# Reading side-chain changes in a minibinder against CsaA

The target is the putative export-related chaperone CsaA from bacteria: MFCSGRRPTAPGGGMQTISWNEFELVELRTGTVLDVQEFPQARTPAYIITVDFGDEIGVKKTSARVTHLYSRESLVGRQVLGVVNFPPRQIGPVRSEFLLTGFVQGDGSVVLAVPERPVANGLKLA

The starting binder, 65 residues long, is: MTLPEIEEKLFEEKVKFARKANRAVVSAKSQKEAEEIAEEARPVLLGFYRALQIVKKLIEEEEKQ

Computed backbone of the complex, before any changes:
């Protein structure tokens, strides 16, 4: 019954629903930080971060505004969660190849989203 | 070898080590074993990082001459 396939949406200003397919389109993957460099050309304090997302996806680089809570050495070897299927973006001299995920706090600081325990790199968030 | 060539080689070795450590995690027989592998790998990755920072500083000093 194609005509009767319509579903009601939530009333009011509530959060829009998505399908499983829409969720799965975002490639959120685990990775391990290999390298962290200063980004002096950035207008806002940022690092250049290189992450190994495992053999299938490979090593990718991005810039991220995570200097408030994290020193460069504290990030090396730490696992993170990144979105790896955005098209690359040029941000000054840096080709940004993934989105490093985290939670932006009220003071503008970012707390990283990470796997709770060590896992293989390249695992997809489900 | 030039300093940029040394830097490139050290970075390649860091990536090779990281890939080997990850393959060991993939092959681990338990979560405990995976965690032990990751815990042992991190100081090695930090060591590579620190060595690379030294080489990068030397390159910068050479470029100022």
């Amino acid at each position: 019954m194609f005509c009767s396939g319509r579903r009601p949406t939530a009333p009011g200003g509530g959060m829009q629903t998505i399908s499983w397919n829409e969720f799965e389109l975002v490639e959120l993957r685990t990775g391990t930080v290999l390298d962290v460099q200063e980004f002096p050309q950035a207008r806002t304090p940022a690092y250049i971060i290189t992450v190994d997302f495992g053999d299938e996806i490979g090593v990718k680089k991005t810039s991220a505004r995570v200097t408030h809570l994290y020193s460069r050495e504290s990030l090396v070897g730490r696992q993170v969660l990144g979105v790896v299927n955005f098209p690359p973006r040029q941000i000054g001299p840096v080709r940004s190849e993934f989105l490093l995920t985290g939670f932006v706090q009220g003071d503008g600081s970012v707390v990283l989203a990470v796997p709770e325990r060590p896992v293989a790199n390249g695992l997809k968030l489900a | 070898m030039t300093l940029p060539e040394i830097e490139e080689k050290l970075f390649e070795e860091k990536v090779k080590f990281a890939r080997k450590a990850n393959r060991a995690v993939v092959s681990a027989k338990s979560q405990k074993e995976a965690e032990e592998i990751a815990e042992e790998a991190r100081p090695v990755l930090l060591g590579f990082y620190r060595a690379l920072q030294i080489v990068k500083k030397l390159i910068e000093e050479e470029e100022k001459q």

The site includes the target's strand residues Leu34 to Gln37, Thr50 and Asp52, its Arg72 to Gly77 stretch, and a loop from Arg117 to Asn121. The binder meets it with two helices. All structures and binding effects described here are computed, and none is measured.

Every change is in the binder. Each mutant is made from the current lead and compared with it, beginning with the starting design.

## Tyrosine 49 to histidine

What does a smaller ring do in the second helix?

Prediction: The change is predicted to weaken binding. Tyr49 packs against target Asp35, Val36, Glu73 and Val76 and hydrogen-bonds to the Val36 backbone. Histidine hydrogen-bonds to Asp35 but keeps only the Val76 packing, probably because it cannot span the same surface.

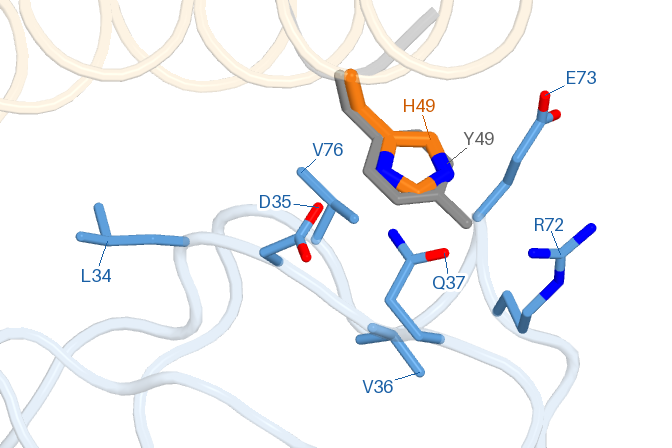
Tyrosine 49 to histidine near target Asp35, Val36 and Val76, with the old side chain gray, the new one orange and target residues blue. Only one of the repeated predictions is pictured each time, with dashes for its possible hydrogen bonds; the text goes by what most predictions agree on, which may be fewer bonds.

## Tyrosine 49 to tryptophan

What about a larger ring?

Prediction: The computed effect is neutral, so tyrosine stays. Tryptophan keeps the backbone bond to target Val36 and most of the packing, while adding a hydrogen bond to Asp35 and packing against Arg72. Either large aromatic seems able to cover this patch.

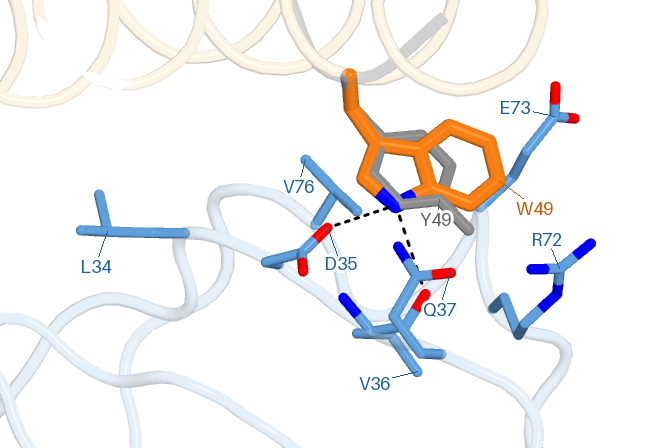
Tyrosine 49 to tryptophan near target Asp35, Val36, Arg72 and Glu73.

## Asparagine 22 to histidine

How does a ring compare with a short amide in the first helix?

Prediction: It is strongly disfavored by the calculation. Like asparagine, histidine packs against target Asn121 and bonds to its backbone, and it also touches Ala120. Elsewhere, binder Arg23 loses its salt bridge to target Asp55. The ring may shift the helix, but the contacts do not fully explain so large a penalty.

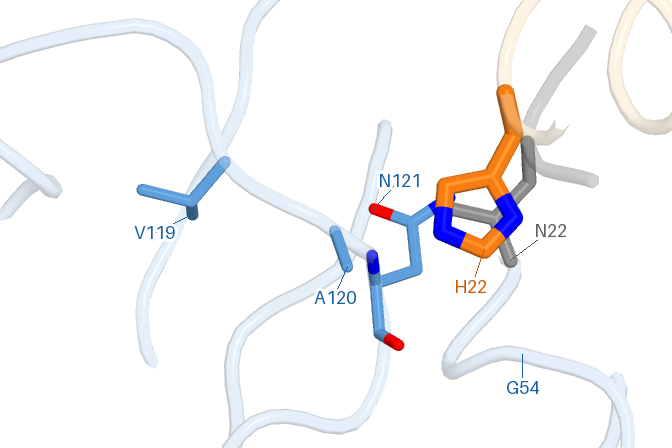
Asparagine 22 to histidine beside target Val119, Ala120 and Asn121.

## Valine 25 to leucine and arginine 42 to serine

What follows from enlarging a first-helix residue and shortening a second-helix one?

Prediction: This mutant is expected to be a much weaker binder. Arg42 hydrogen-bonds to the backbone of target Ser74 and Val76 and packs against Gly77, whereas serine makes no lasting contact. Leu25 keeps valine's contact with target Ala120 but loses Val119. Losing arginine's reach is the likelier cause, though the pair does not isolate it.

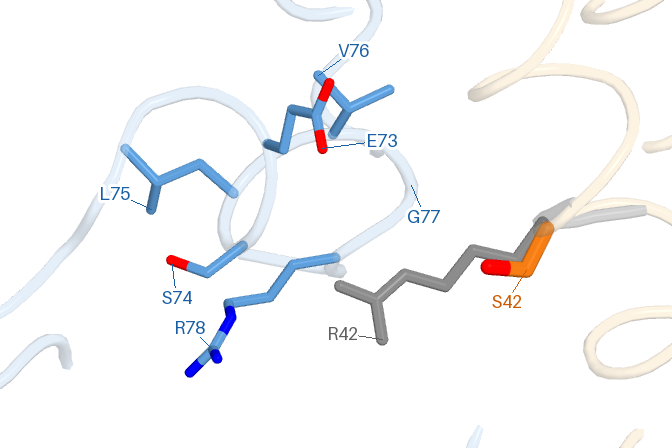
Arginine 42 to serine near target Ser74, Val76 and Gly77.

## Leucine 46 to tyrosine

How does an aromatic fare at this second-helix position?

Prediction: The predicted effect is strongly negative. Tyrosine packs against target Glu73 and Val76, as leucine does. However, binder Tyr49 loses its packing against target Val36 and Glu73, and binder Arg50 loses its salt bridge to Glu73. The bulky ring probably crowds its neighbors.

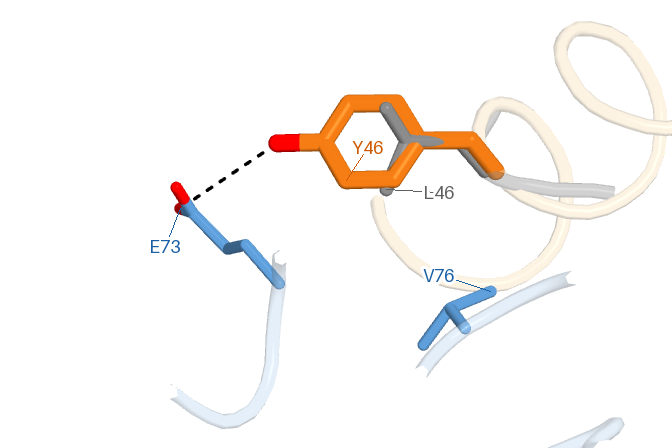
Leucine 46 to tyrosine beside target Glu73 and Val76.

## Arginine 23 to tyrosine and leucine 46 to alanine

What if the first helix loses a charge and position 46 shrinks?

Prediction: The pair is computed to be very unfavorable. Tyr23 gives up arginine's salt bridge to target Asp55. Ala46 still touches target Glu73 but no longer reaches Val76, and binder Arg42 loses its bond to the Val76 backbone. Either change could be responsible.

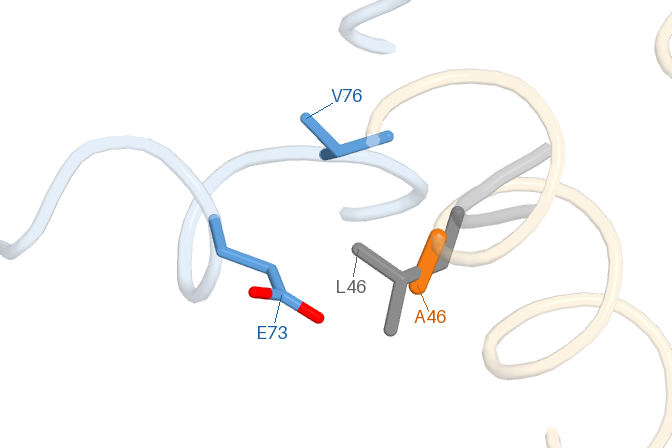
Leucine 46 to alanine beside target Glu73 and Val76.

## Lysine 56 to arginine

Does the kind of positive charge matter late in the second helix?

Prediction: Arginine is favored by the calculation, and this mutant becomes the current lead. Lysine only packs against target Gln37. Arginine keeps that contact and adds a salt bridge to Asp35, plausibly because its longer side chain and broad guanidinium group reach the carboxylate more easily.

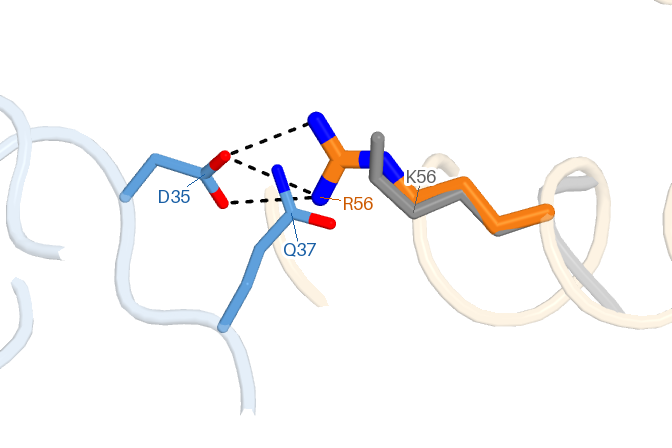
Lysine 56 to arginine near target Asp35 and Gln37.

## Arginine 42 to serine and arginine 50 to valine

What happens when two second-helix arginines become small and neutral?

Prediction: The changes are predicted to weaken binding sharply. Ser42 again loses the backbone bonds to target Ser74 and Val76, and Val50 loses the salt bridge to Glu73. Both mutants carrying Ser42 fare badly, which points toward that position, although it is never changed alone.

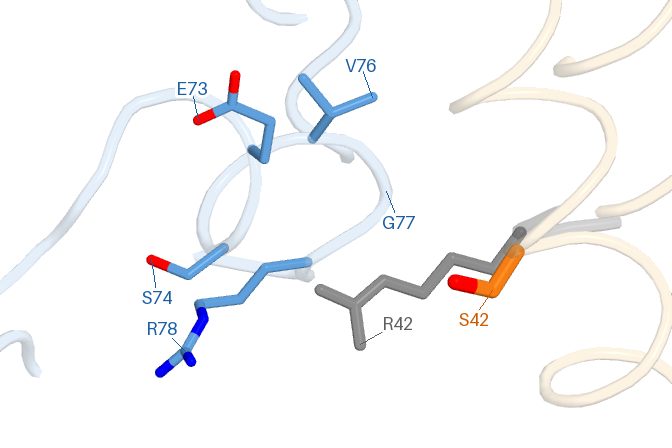
Arginine 42 to serine near target Ser74, Val76, Gly77 and Arg78.

## Arginine 23 to lysine and tyrosine 49 to tryptophan

How do two conservative changes combine?

Prediction: The calculation finds little difference, and neither is kept. Lys23 only grazes target Asp55, where arginine forms a salt bridge, while Trp49 makes the same contacts as before. Since tryptophan alone is neutral, that bridge appears dispensable.

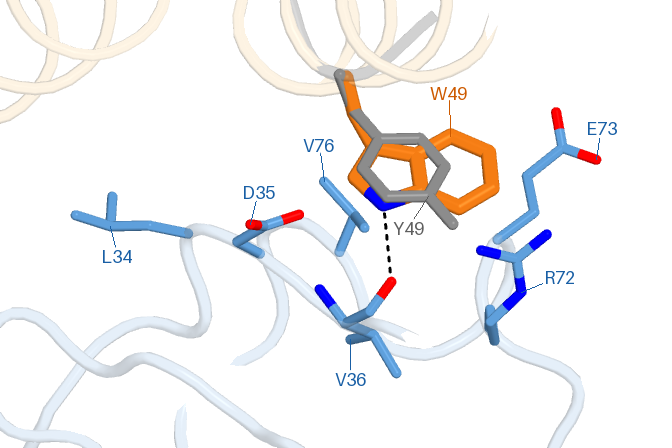
Tyrosine 49 to tryptophan near target Asp35, Val36, Arg72 and Val76.

## Tyrosine 49 to serine

What does a hydroxyl without the ring do?

Prediction: The predicted effect is negative. Serine merely brushes target Leu34, Asp35 and Val76, losing tyrosine's packing and its bond to the Val36 backbone. Together with the histidine and tryptophan results, this suggests that position 49 needs a large ring.

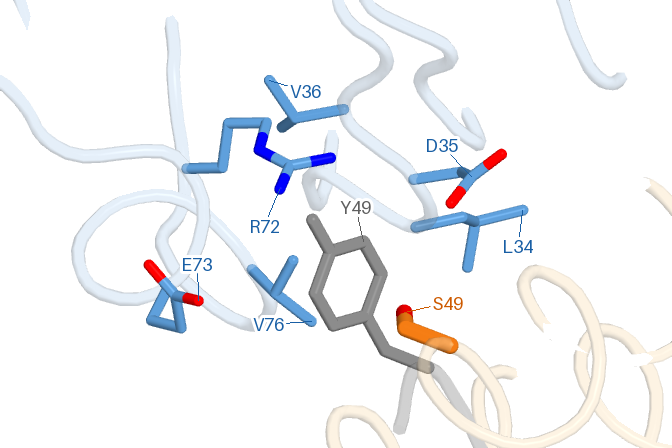
Tyrosine 49 to serine near target Leu34, Asp35, Val36 and Val76.

## Lysine 14 to alanine and alanine 18 to serine

What if the first helix drops a lysine and gains a hydroxyl one turn away?

Prediction: The pair is computed to be favorable and joins Arg56 in the current lead. Ala14 gives up lysine's salt bridge to target Asp35 and its packing and backbone bond with Leu34. Ser18, like alanine, makes only light contact near target Leu34 and Asp52. Meanwhile, binder Phe11 moves from target Asp35 onto Leu34, Thr50 and Val59. This more hydrophobic setting may outweigh the lost bonds, but neither change can be credited alone.

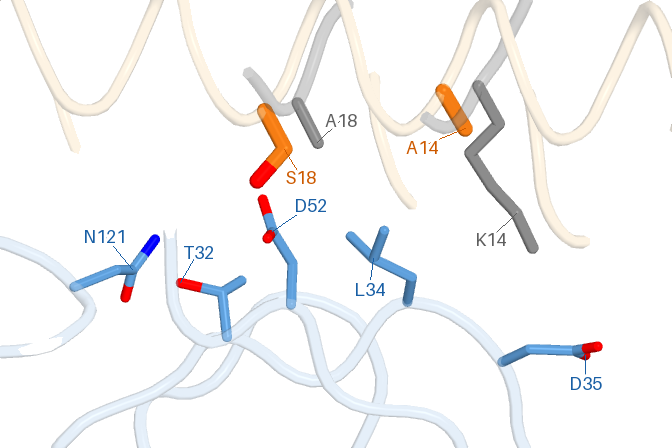
Lysine 14 to alanine and alanine 18 to serine near target Leu34, Asp35 and Asp52.

## Phenylalanine 11 to tyrosine and serine 18 to aspartate

How does a more polar first helix fare?

Prediction: A much weaker binder is expected. Asp18 gains packing and a hydrogen bond to target Asn121, but sits close to the like-charged Asp52. Tyr11 keeps target Thr50 while losing Leu34 and Val59. Charge repulsion is a plausible cause, though the pair does not prove it.

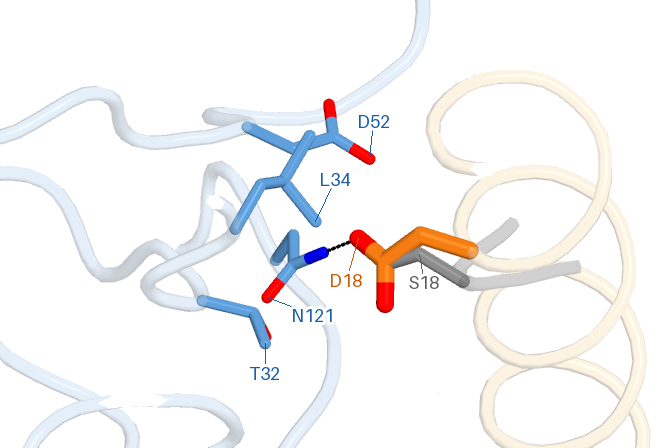
Serine 18 to aspartate near target Thr32, Leu34, Asp52 and Asn121.

## Valine 25 to leucine and tyrosine 49 to tryptophan

What does extra bulk on both helices do?

Prediction: Predicted binding is essentially unchanged, and the current lead stands. Position 25 trades target Pro118 for Ala120, and Trp49 covers much the same patch as tyrosine. Leucine's apparent tolerance here adds to the suspicion that Ser42 causes the penalty in their earlier pairing.

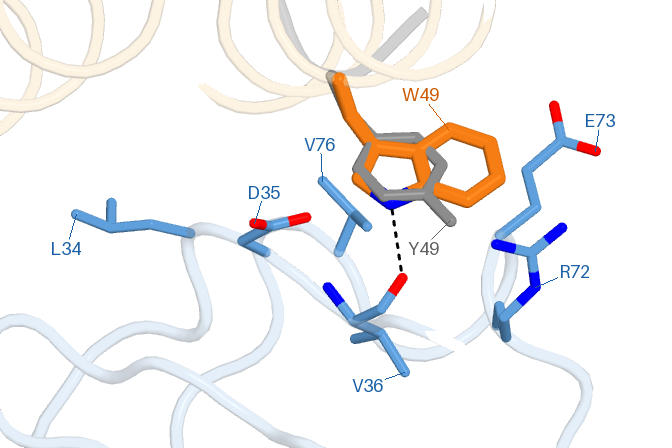
Tyrosine 49 to tryptophan near target Asp35, Val36, Glu73 and Val76.

## Asparagine 22 to glutamine and arginine 50 to lysine

What comes of keeping the amide and the charge but altering their reach?

Prediction: This mutant is disfavored by the calculation. In the current lead, Asn22 bonds to the backbone of target Val119 and Asn121, while glutamine keeps only the Asn121 bond. Lys50 has just faint contact with target Glu73, in place of a salt bridge. The histidine result hints that position 22 dislikes extra size, but both changes may contribute.

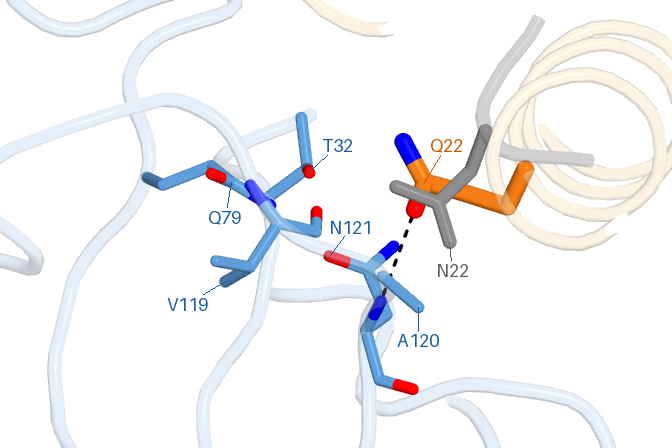
Asparagine 22 to glutamine beside target Val119, Ala120 and Asn121.

## Tyrosine 49 to tryptophan and arginine 50 to glutamate

What happens when the larger ring comes with a charge reversal?

Prediction: The predicted effect is negligible, so neither change is adopted. Trp49 repeats its usual contacts, and Glu50 loses the salt bridge to target Glu73 without finding another partner. That bridge seems to matter little, which suggests that positions 42 and 22 account for the earlier losses involving position 50.

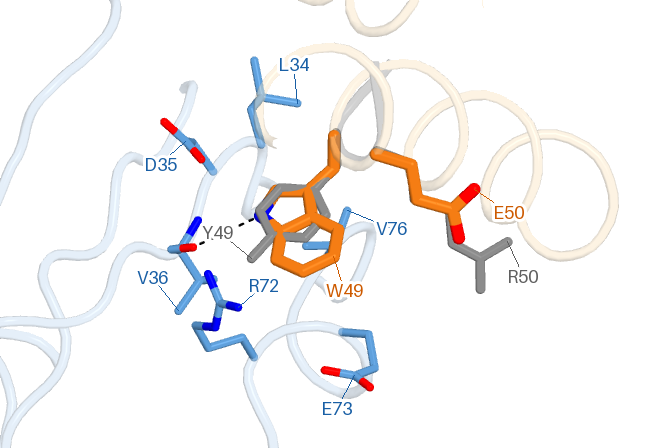
Tyrosine 49 to tryptophan and arginine 50 to glutamate near target Asp35, Arg72 and Glu73.

## Leucine 45 to isoleucine and leucine 46 to glutamine

How does the second helix respond to a different branch and a polar neighbor?

Prediction: The pair is computed to be about neutral and is not carried forward. Ile45 keeps target Gly77 but loses Leu34. Gln46 preserves leucine's packing against target Glu73 and Val76 and adds a bond to the Glu73 backbone. Given the tyrosine and alanine mutants, medium size may matter more than hydrophobicity at position 46.

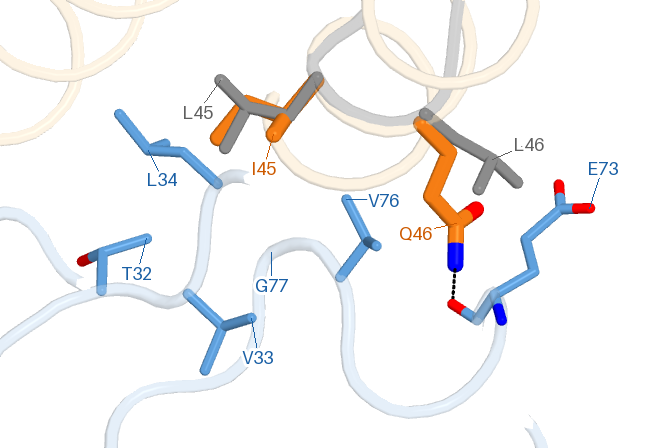
Leucine 45 to isoleucine and leucine 46 to glutamine near target Leu34, Glu73, Val76 and Gly77.

## Phenylalanine 11 to tyrosine and alanine 38 to valine

What does a modest enlargement on each helix bring?

Prediction: The calculation favors neither this mutant nor the current lead, which stays. Val38 packs against target Pro118 as alanine does. Tyr11 again loses target Leu34 and Val59, this time without an overall cost. That points to Asp18 as the earlier problem and cautions against attributing the gain from Ala14 and Ser18 to Phe11's packing alone.

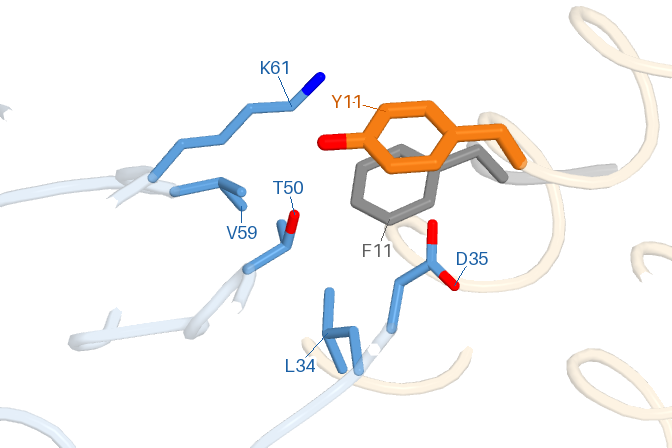
Phenylalanine 11 to tyrosine near target Leu34, Thr50 and Val59.

## The final design

The best design carries lysine 14 to alanine, alanine 18 to serine and lysine 56 to arginine. It is expected to be a much stronger binder than the start, and its interface is modelled with confidence.

Its sequence is: MTLPEIEEKLFEEAVKFSRKANRAVVSAKSQKEAEEIAEEARPVLLGFYRALQIVRKLIEEEEKQ

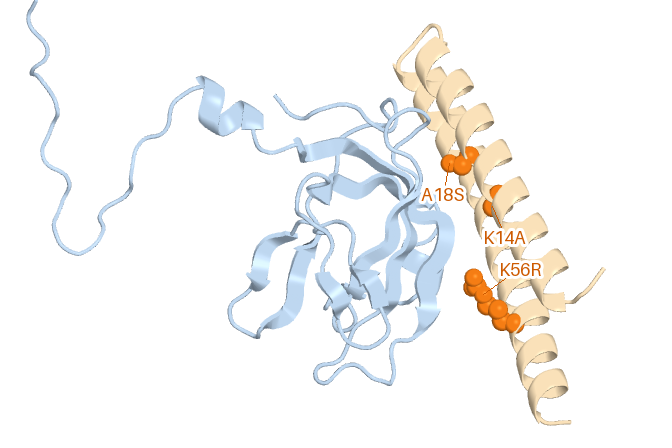
The final complex, with the target pale blue, the binder pale orange and the side chains that differ from the start as orange spheres.

## What CsaA wants from a binder

On the second helix, the predictions favor a large aromatic, tyrosine or tryptophan, at position 49, spanning target Asp35, Val36, Glu73 and Val76. They favor arginine at 56 to reach target Asp35, and probably arginine at 42 to bond with the target backbone around Ser74 and Val76. Position 46 suits a medium side chain such as leucine or glutamine.

On the first helix, they favor asparagine at 22 against the target's Val119 to Asn121 loop, and the small pair Ala14 and Ser18. Binder Phe11 and Val15 cover target Leu34 and Val59, and binder Arg19 pairs with target Asp52 and Asp55, though positions 15 and 19 are untested. The salt bridges from binder positions 23 and 50 appear optional.

The predictions argue against histidine or serine at 49, histidine at 22 and tyrosine at 46. With less certainty, because these changes come in pairs, they also disfavor serine at 42, alanine at 46, glutamine at 22 and a negative charge at 18 beside target Asp52.